User: The target is a bacterial multicopper oxidase domain-containing protein: MDGSIPTGLSTLAPLTDPGPQPAREFSFDGMSKINGKVYDMADPGFTVPKGVTERWRFTTKGNAPHPVHVHGAYFQVASRVGGRGELFPWEYGWKDTVLLEDGETVDVLIRFDHSAVSGLYLMHCHKLEHEDMGMMTNFTVE

The starting design is a 91-residue minibinder: HRSYEEIKREYVERLLRIVRRGSEMLRNVSRGDLRRAARILYELFREIRRVDNELRRRYPDYDFFADVSFYYEDGGWRVRLYISMSKYPPR

Predicted starting complex, target first:
């Protein structure tokens, strides 16, 4: 198990921006919902193709901050609009969690490489109270 | 006054027990039964989060993250564990 970016001294090339339209949008709503749904084990979620760089857009209808955590891949924060409106220096680079504040739209670029394990993964708010209340979704990578 | 290596060993041992139990729960889950696989994934994730939170309280200089995912191989679901443990920088 690799618990860190290998050779943290080497820089991975930035993902090529696929353009301004997001492939997927996720609204972190209230204390428990993503896109209007509390986590439902019966909901099959969505499927993310390997080898395709996607723009994912995170927004919120309140109860921020939401630390948005994605399993299975690292991503790059592409933009932060609203709120403070810009990225701090430490927000550049590869992340698995991004903080979402009230009034913000945060876009990330994410790719599950062809070497990624096809499987079932989670995305969720990393705030314990919201996570416990079901602010979570599953997805498959194929 | 435990070392990084001792703390990491404790963390890994706790997580491996969870993985073993998860593997048992998955033994009879078919490839197409994504609903049951997702339910088991959620349960293991919740157990891992409880370990993460317990260890953060015991070792406040460290942060603990473990991600779990499932993949299907050789006629069965397998558990993949991604472990991250880091020490906060000094103030």
């Amino acid at each position: 198990m690799d618990g860190s970016i290998p050779t943290g001294l080497s820089t991975l090339a930035p993902l090529t921006d696929p353009g301004p339209q997001p492939a997927r949008e996720f609204s972190f709503d209230g204390m428990s919902k993503i896109n209007g749904k509390v986590y439902d084990m019966a909901d099959p979620g969505f499927t993310v193709p390997k080898g395709v760089t996607e723009r994912w857009r995170f927004t919120t209808k309140g109860n921020a901050p939401h630390p948005v955590h994605v399993h299975g891949a690292y991503f790059q924060v592409a933009s932060r609009v609203g709120g403070r409106g810009e990225l701090f220096p430490w927000e550049y680079g590869w992340k698995d969690t991004v903080l979402l504040e009230d009034g913000e739209t945060v876009d990330v670029l994410i790719r599950f490489d062809h070497s990624a394990v096809s499987g079932l993964y989670l995305m969720h708010c990393h705030k314990l109270e919201h996570e416990d209340m079901g602010m979570m979704t599953n997805f498959t990578v194929e | 006054h435990r070392s990084y290596e001792e703390i990491k060993r404790e963390y890994v041992e706790r997580l491996l027990r969870i993985v073993r139990r998860g593997s048992e729960m998955l033994r009879n889950v078919s490839r197409g039964d994504l609903r049951r696989a997702a339910r088991i994934l959620y349960e293991l994730f919740r157990e891992i989060r409880r370990v993460d939170n317990e260890l953060r309280r015991r070792y406040p200089d460290y942060d603990f993250f473990a991600d779990v995912s499932f993949y299907y191989e050789d006629g069965g679901w397998r558990v993949r564990l991604y472990i991250s443990m880091s020490k906060y920088p000094p103030r």

Where do they meet?

Advisor: The binder's second helix and first strand lie against the target's strands around Leu120 and His71, nearby loops, and a helix bearing Glu131. All structures and binding outcomes here come from computation, not measurement.

User: Which binds more strongly, the start or a design with methionine in place of Ala37 and leucine in place of Asp67?

Advisor: The start, by a wide predicted margin. The variant has no reliable placement. Ala37 only grazes target Leu120, but Asp67 hydrogen-bonds to target His69, which leucine's side chain cannot do.

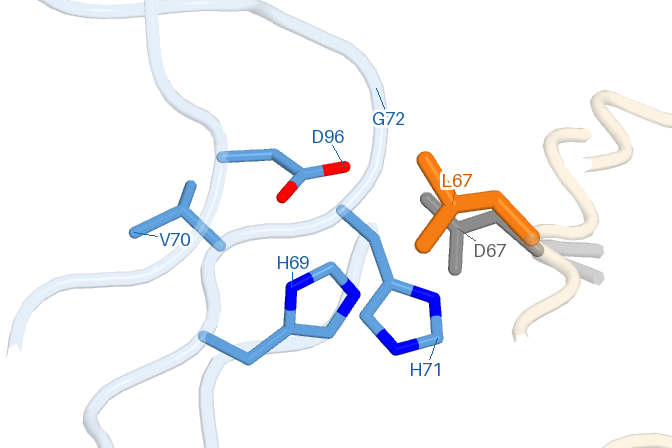
Leucine in place of Asp67 near target His69, His71 and Asp96, with the old side chain gray, the new orange and target residues blue. These views use one predicted model apiece and draw its polar contacts as dashes; the description keeps to bonds found in a majority of the models.

User: Does affinity improve with methionine in place of Arg46, proline in place of Arg49, valine in place of Phe65 and leucine in place of Tyr82?

Advisor: No, predicted affinity drops sharply, and the binding mode is uncertain. Proline removes Arg49's salt bridge to target Glu131 and may disrupt the helix, though any of these mutations could contribute.

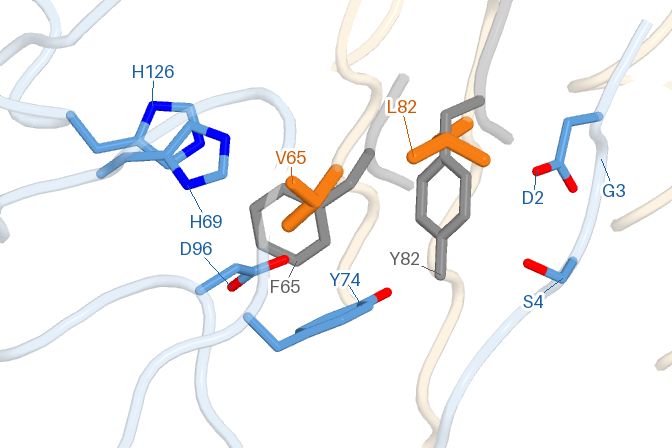
Leucine in place of Tyr82 and valine in place of Phe65, with target Gly3, Tyr74 and His126.

User: Is binding unaffected by tryptophan in place of Asp67 and leucine in place of Ser69?

Advisor: No, it is predicted to fall steeply, with no dependable arrangement. Both small polar residues become bulkier and hydrophobic, perhaps crowding the strand against target His71 and Tyr121.

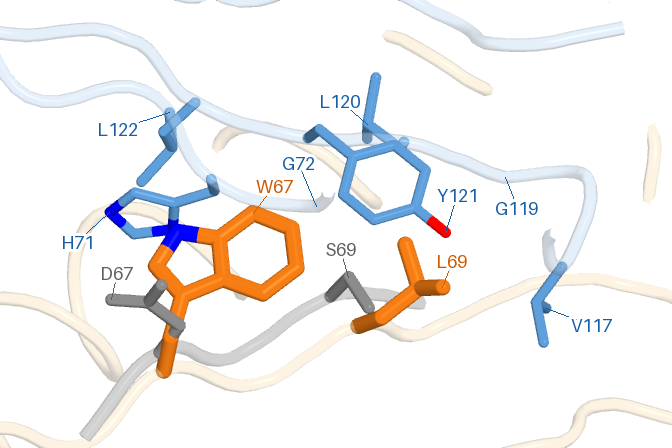
Tryptophan in place of Asp67 and leucine in place of Ser69, laid onto the earlier pose near target His71 and Tyr121.

User: How does lysine in place of Arg49, with glutamate in place of Leu81, compare with the start?

Advisor: The start is predicted to bind more strongly. The variant's contacts are unresolved. Lysine keeps the charge facing target Glu131, so the cost may lie in its different geometry, or in charging position 81, which skims target Met1.

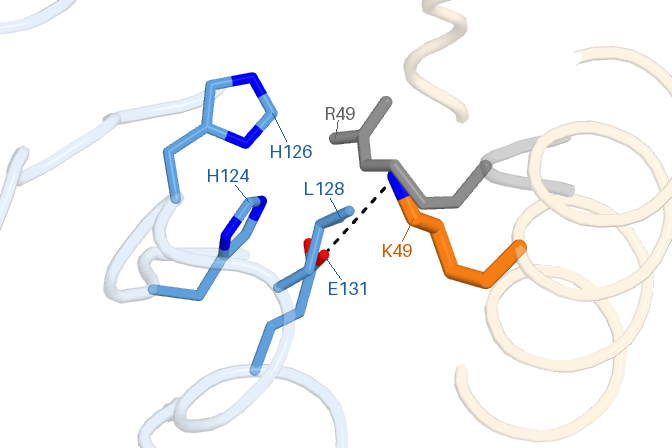
Lysine in place of Arg49 near target Leu128 and Glu131.

User: Do lysine in place of Arg35, glutamate in place of Asp67, phenylalanine in place of Arg80 and glutamine in place of Tyr82 improve affinity?

Advisor: No, predicted affinity drops. The originals touch target Ala42, His69, Val117 and Tyr74, respectively, but without a trustworthy model of the variant the cause stays open.

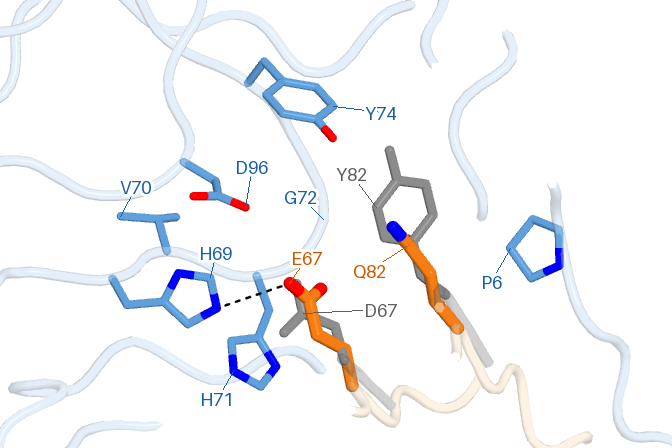
Glutamate in place of Asp67 and glutamine in place of Tyr82, near target His69, His71 and Tyr74.

User: Does aspartate in place of Phe65 leave binding unchanged?

Advisor: No, predicted binding rises. Phenylalanine rests against target His126, whereas aspartate hydrogen-bonds to it, suggesting this histidine suits a polar partner. Although binder Tyr82 loses its bond to target Tyr74, this design becomes the current lead.

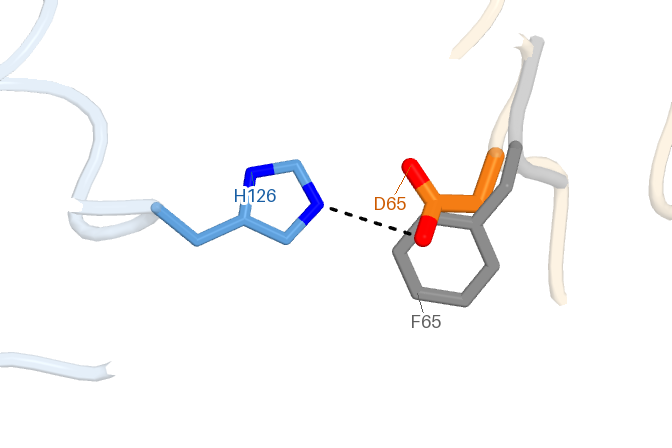
Aspartate in place of Phe65 beside target His126.

User: Which is stronger, the current lead or a design with leucine in place of Phe45 and asparagine in place of Asp65?

Advisor: The current lead appears far stronger, and the variant has no convincing fit. Leucine may poorly replace the ring lying among target His71, Leu122, His124, Glu131 and Met136, while asparagine removes the charge beside target His126.

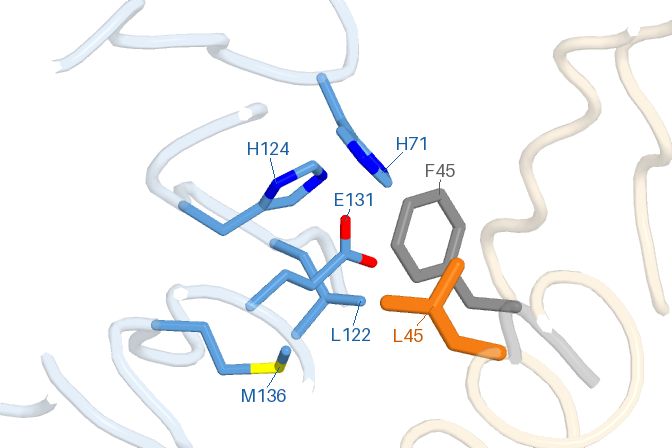
Leucine in place of Phe45 among target Leu122, His124, Glu131 and Met136.

User: Does affinity improve with alanine in place of Leu34 and asparagine in place of Asp67?

Advisor: No, modelled affinity falls. Alanine hardly reaches target Pro44, which leucine contacts. Asparagine still touches target His71 but loses aspartate's hydrogen bonds to it and His69. Either loss could matter.

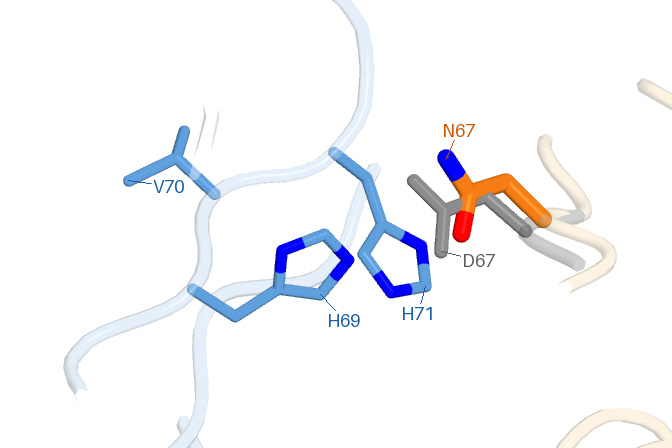
Asparagine in place of Asp67 near target His69 and His71.

User: Is glutamine in place of Arg49 neutral for binding?

Advisor: No, binding is expected to drop. The salt bridge to target Glu131 becomes an uncharged hydrogen bond, and binder Asp65 loses its bond to target His126. Arginine probably helps hold this corner together.

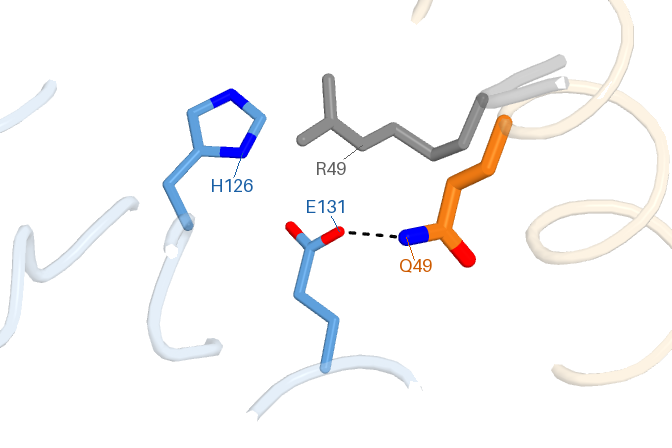
Glutamine in place of Arg49 with target His126 and Glu131.

User: Rank leucine in place of Ala38, plus histidine in place of Phe45, against the current lead.

Advisor: The variant appears much stronger and becomes the current lead. Leucine reaches target Pro44, Leu120 and Asn138, where alanine makes little contact. Histidine keeps a ring against target Leu122 and His124 while adding a hydrogen bond to Glu131. Both changes plausibly help, but their shares are unknown.

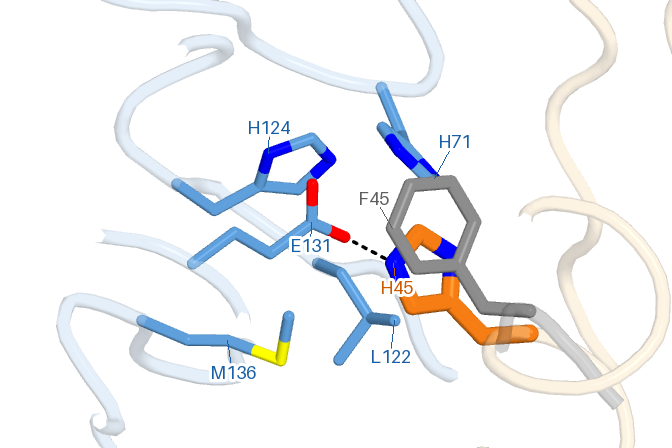
Histidine in place of Phe45 among target Leu122, His124 and Glu131.

User: Does valine in place of Leu41 improve affinity?

Advisor: No, predicted affinity plunges. Leucine nestles against target Leu120 and Leu122; valine makes no lasting contact, and the binder moves. The shorter side chain probably cannot reach this hydrophobic patch.

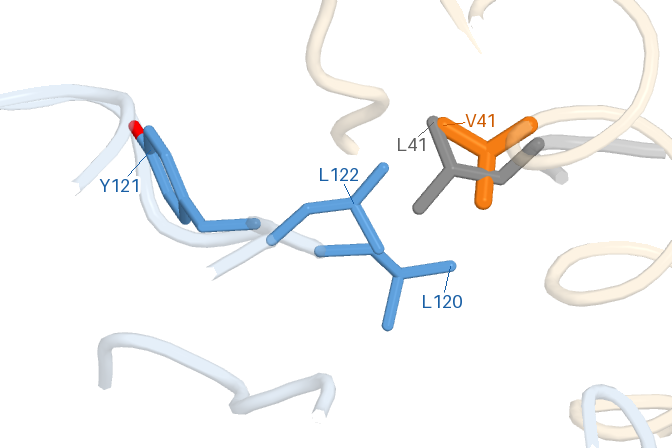
Valine in place of Leu41 near target Leu120 and Leu122.

User: Is binding unaffected by glutamine in place of Arg35, asparagine in place of His45, lysine in place of Arg46 and arginine in place of Tyr71?

Advisor: No, computed binding drops heavily. Asparagine keeps the bond to target Glu131 but loses His124, and lysine loses Arg46's salt bridge to target Asp132. The other two keep their partners, though the binder repositions.

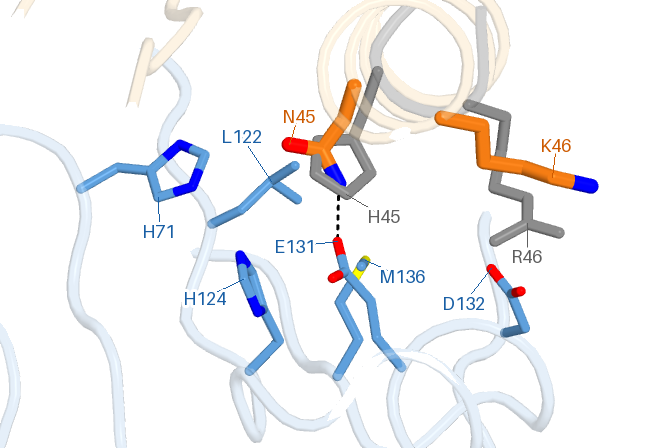
Asparagine in place of His45 and lysine in place of Arg46, near target His124, Glu131 and Asp132.

User: How do isoleucine in place of Leu38 and glutamine in place of Arg39 compare with the current lead?

Advisor: They look equivalent in the predictions, so the lead stays. Isoleucine keeps target Leu120 and Asn138, trading Pro44 for Met41. Glutamine touches target Met41 as arginine does, suggesting that contact needs no charge.

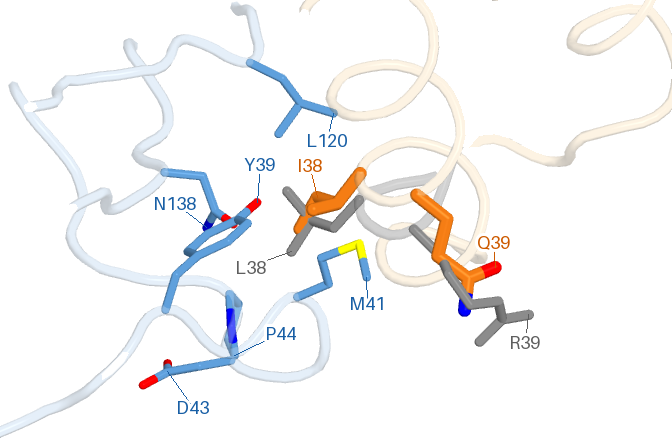
Isoleucine in place of Leu38 and glutamine in place of Arg39, near target Met41, Leu120 and Asn138.

User: Does affinity improve with lysine in place of Leu41, lysine in place of Asn53, isoleucine in place of Val68 and arginine in place of Tyr82?

Advisor: No, predicted affinity falls a long way. Lys41 bonds to target Asn138 but abandons Leu122, and position 68 loses its backbone bond to target His71. These losses may outweigh Lys53's closer contact with target Leu128 and Arg82's salt bridge to target Asp96.

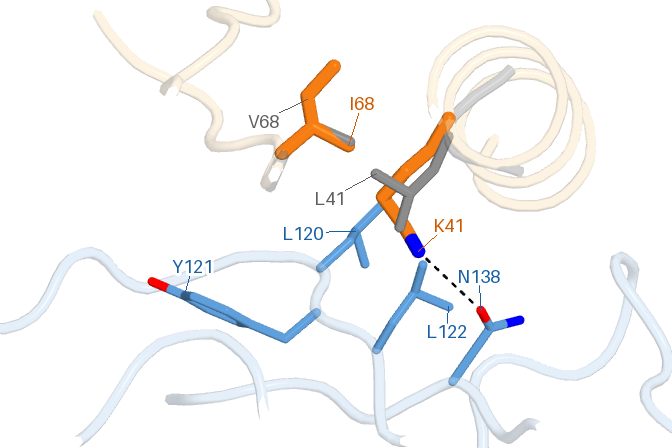
Lysine in place of Leu41 and isoleucine in place of Val68, with target Leu120, Leu122 and Asn138.

User: Does arginine in place of Tyr42 leave binding as it is?

Advisor: No, a large drop is predicted. Tyrosine spans target Tyr39, Met41 and Met136; arginine keeps only Tyr39, and the binder is displaced. The methionines seem to favor a broad ring over a flexible, charged chain.

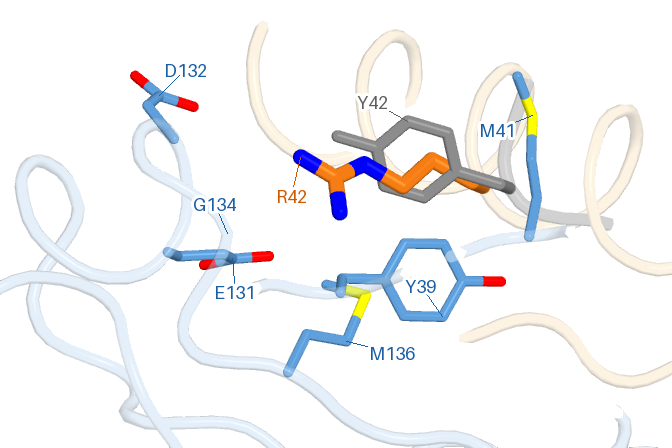
Arginine in place of Tyr42 near target Tyr39, Met41 and Met136.

User: Which wins, the current lead or a design with aspartate in place of His45 and serine in place of Asp65?

Advisor: The current lead, by far, in the predictions. Asp45 bonds to target His71 but loses His124 and probably repels the target's similarly charged Glu131. Serine also gives up the bond to target His126.

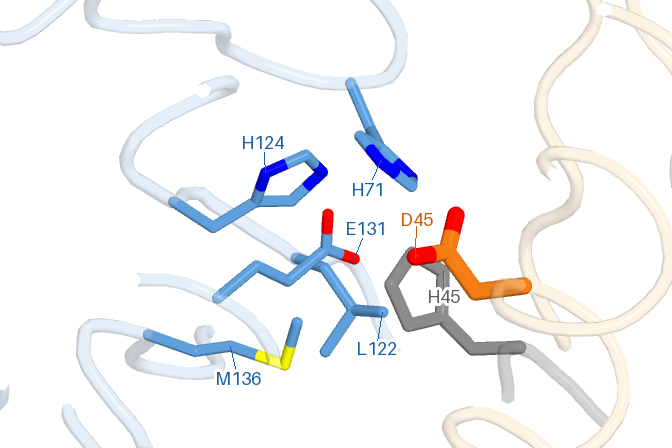
Aspartate in place of His45 near target His71, His124 and Glu131.

User: Do asparagine in place of Ser69, valine in place of Phe70, valine in place of Tyr71 and tryptophan in place of Tyr72 improve affinity?

Advisor: Yes, predicted affinity improves, making this the current lead. Asn69 adds a hydrogen bond to target His71, and Val71 reaches beyond target Val117 to Gly119 and Tyr121. Binder Val70 keeps the backbone bond to target Leu120, while Trp72 adds one to target Ser118. Longer strand pairing may explain the gain, but no mutation is isolated.

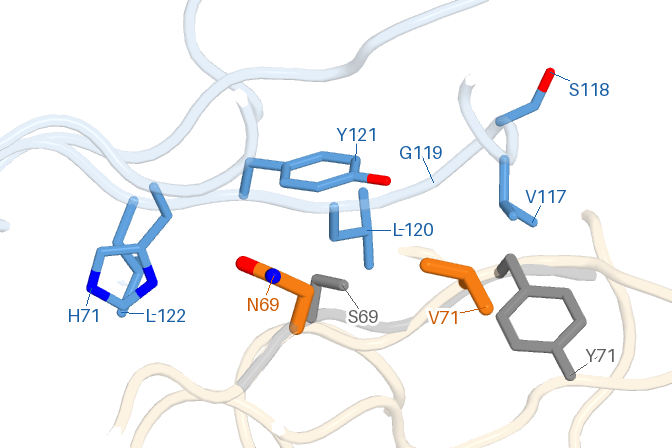
Valine in place of Tyr71 and asparagine in place of Ser69, with target His71, Val117, Gly119 and Tyr121.

User: Is binding unaffected by leucine in place of Ala37, tryptophan in place of Arg49, glutamate in place of Asp67 and isoleucine in place of Leu81?

Advisor: Yes, predicted binding is essentially unchanged, so the lead stays. Leu37 gains target Leu120, while Ile81 loses target Met1. Trp49 gives up the salt bridge and bonds to target His126, but contacts Leu128 and Asp132 and hydrogen-bonds to Glu131. Glu67 trades a bond to target His69 for one to Gly72's backbone. Gains and losses may cancel.

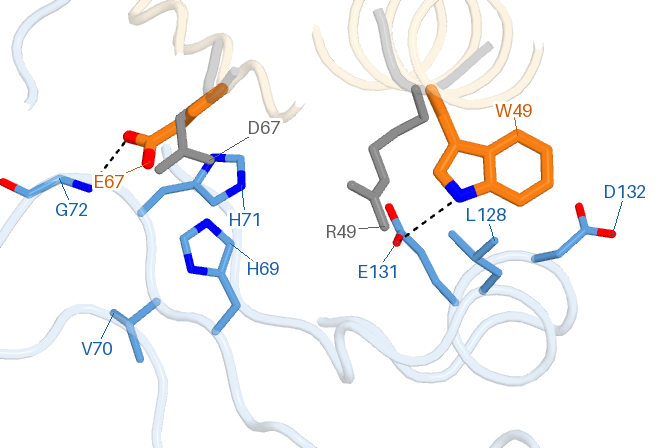
Tryptophan in place of Arg49 and glutamate in place of Asp67, near target His71, Gly72, Leu128 and Glu131.

User: Rank leucine in place of Arg31 against the current lead.

Advisor: Neither is predicted to be stronger, so the lead stays. Arginine has no persistent partner and leucine only brushes target Val117 and Ser118, suggesting this loop position is peripheral.

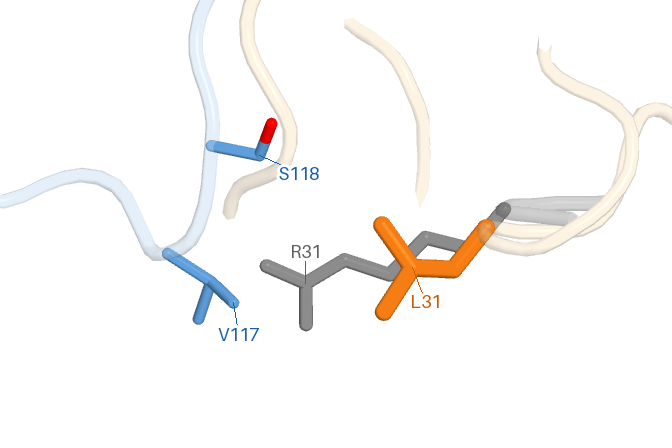
Leucine in place of Arg31 near target Val117 and Ser118.

User: Which design is best overall?

Advisor: The one carrying Leu38, His45, Asp65, Asn69, Val70, Val71 and Trp72. Its interface is confidently modelled, and it is predicted to bind far better than the start: HRSYEEIKREYVERLLRIVRRGSEMLRNVSRGDLRRALRILYELHREIRRVDNELRRRYPDYDFDADVNVVWEDGGWRVRLYISMSKYPPR

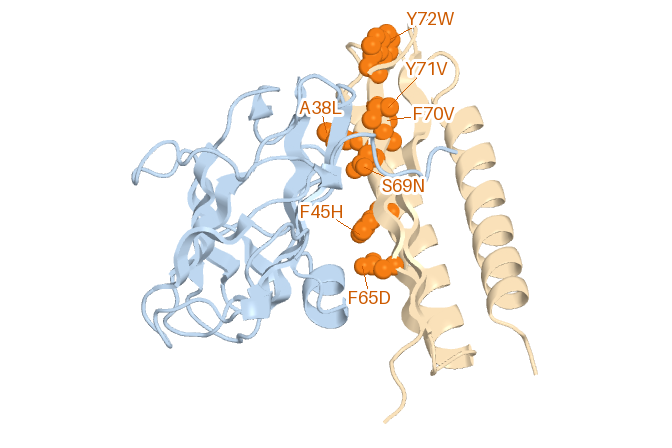
The final complex, with the target pale blue, the binder pale orange and side chains differing from the start as orange spheres.

User: What does this target want from a binder?

Advisor: On the binder's helix, the predictions favor leucine or isoleucine at 38 and leucine at 41 over target Leu120 and Leu122, plus tyrosine at 42 against the target's methionines. They favor histidine at 45 and arginine at 49, both engaging target Glu131, although tryptophan at 49 is tolerated alongside other mutations.

On the binder's strand, they favor aspartate at 65 for target His126, an acidic residue at 67 beside target His71, asparagine at 69, and backbone pairing from 70 and 72 to target Leu120 and Ser118.

They disfavor shortening Leu41, or putting arginine at 42 or glutamine at 49. With less certainty, since other mutations accompany them, they also disfavor lysine at 41, losing the ring at 45, proline at 49 and hydrophobic residues at 67.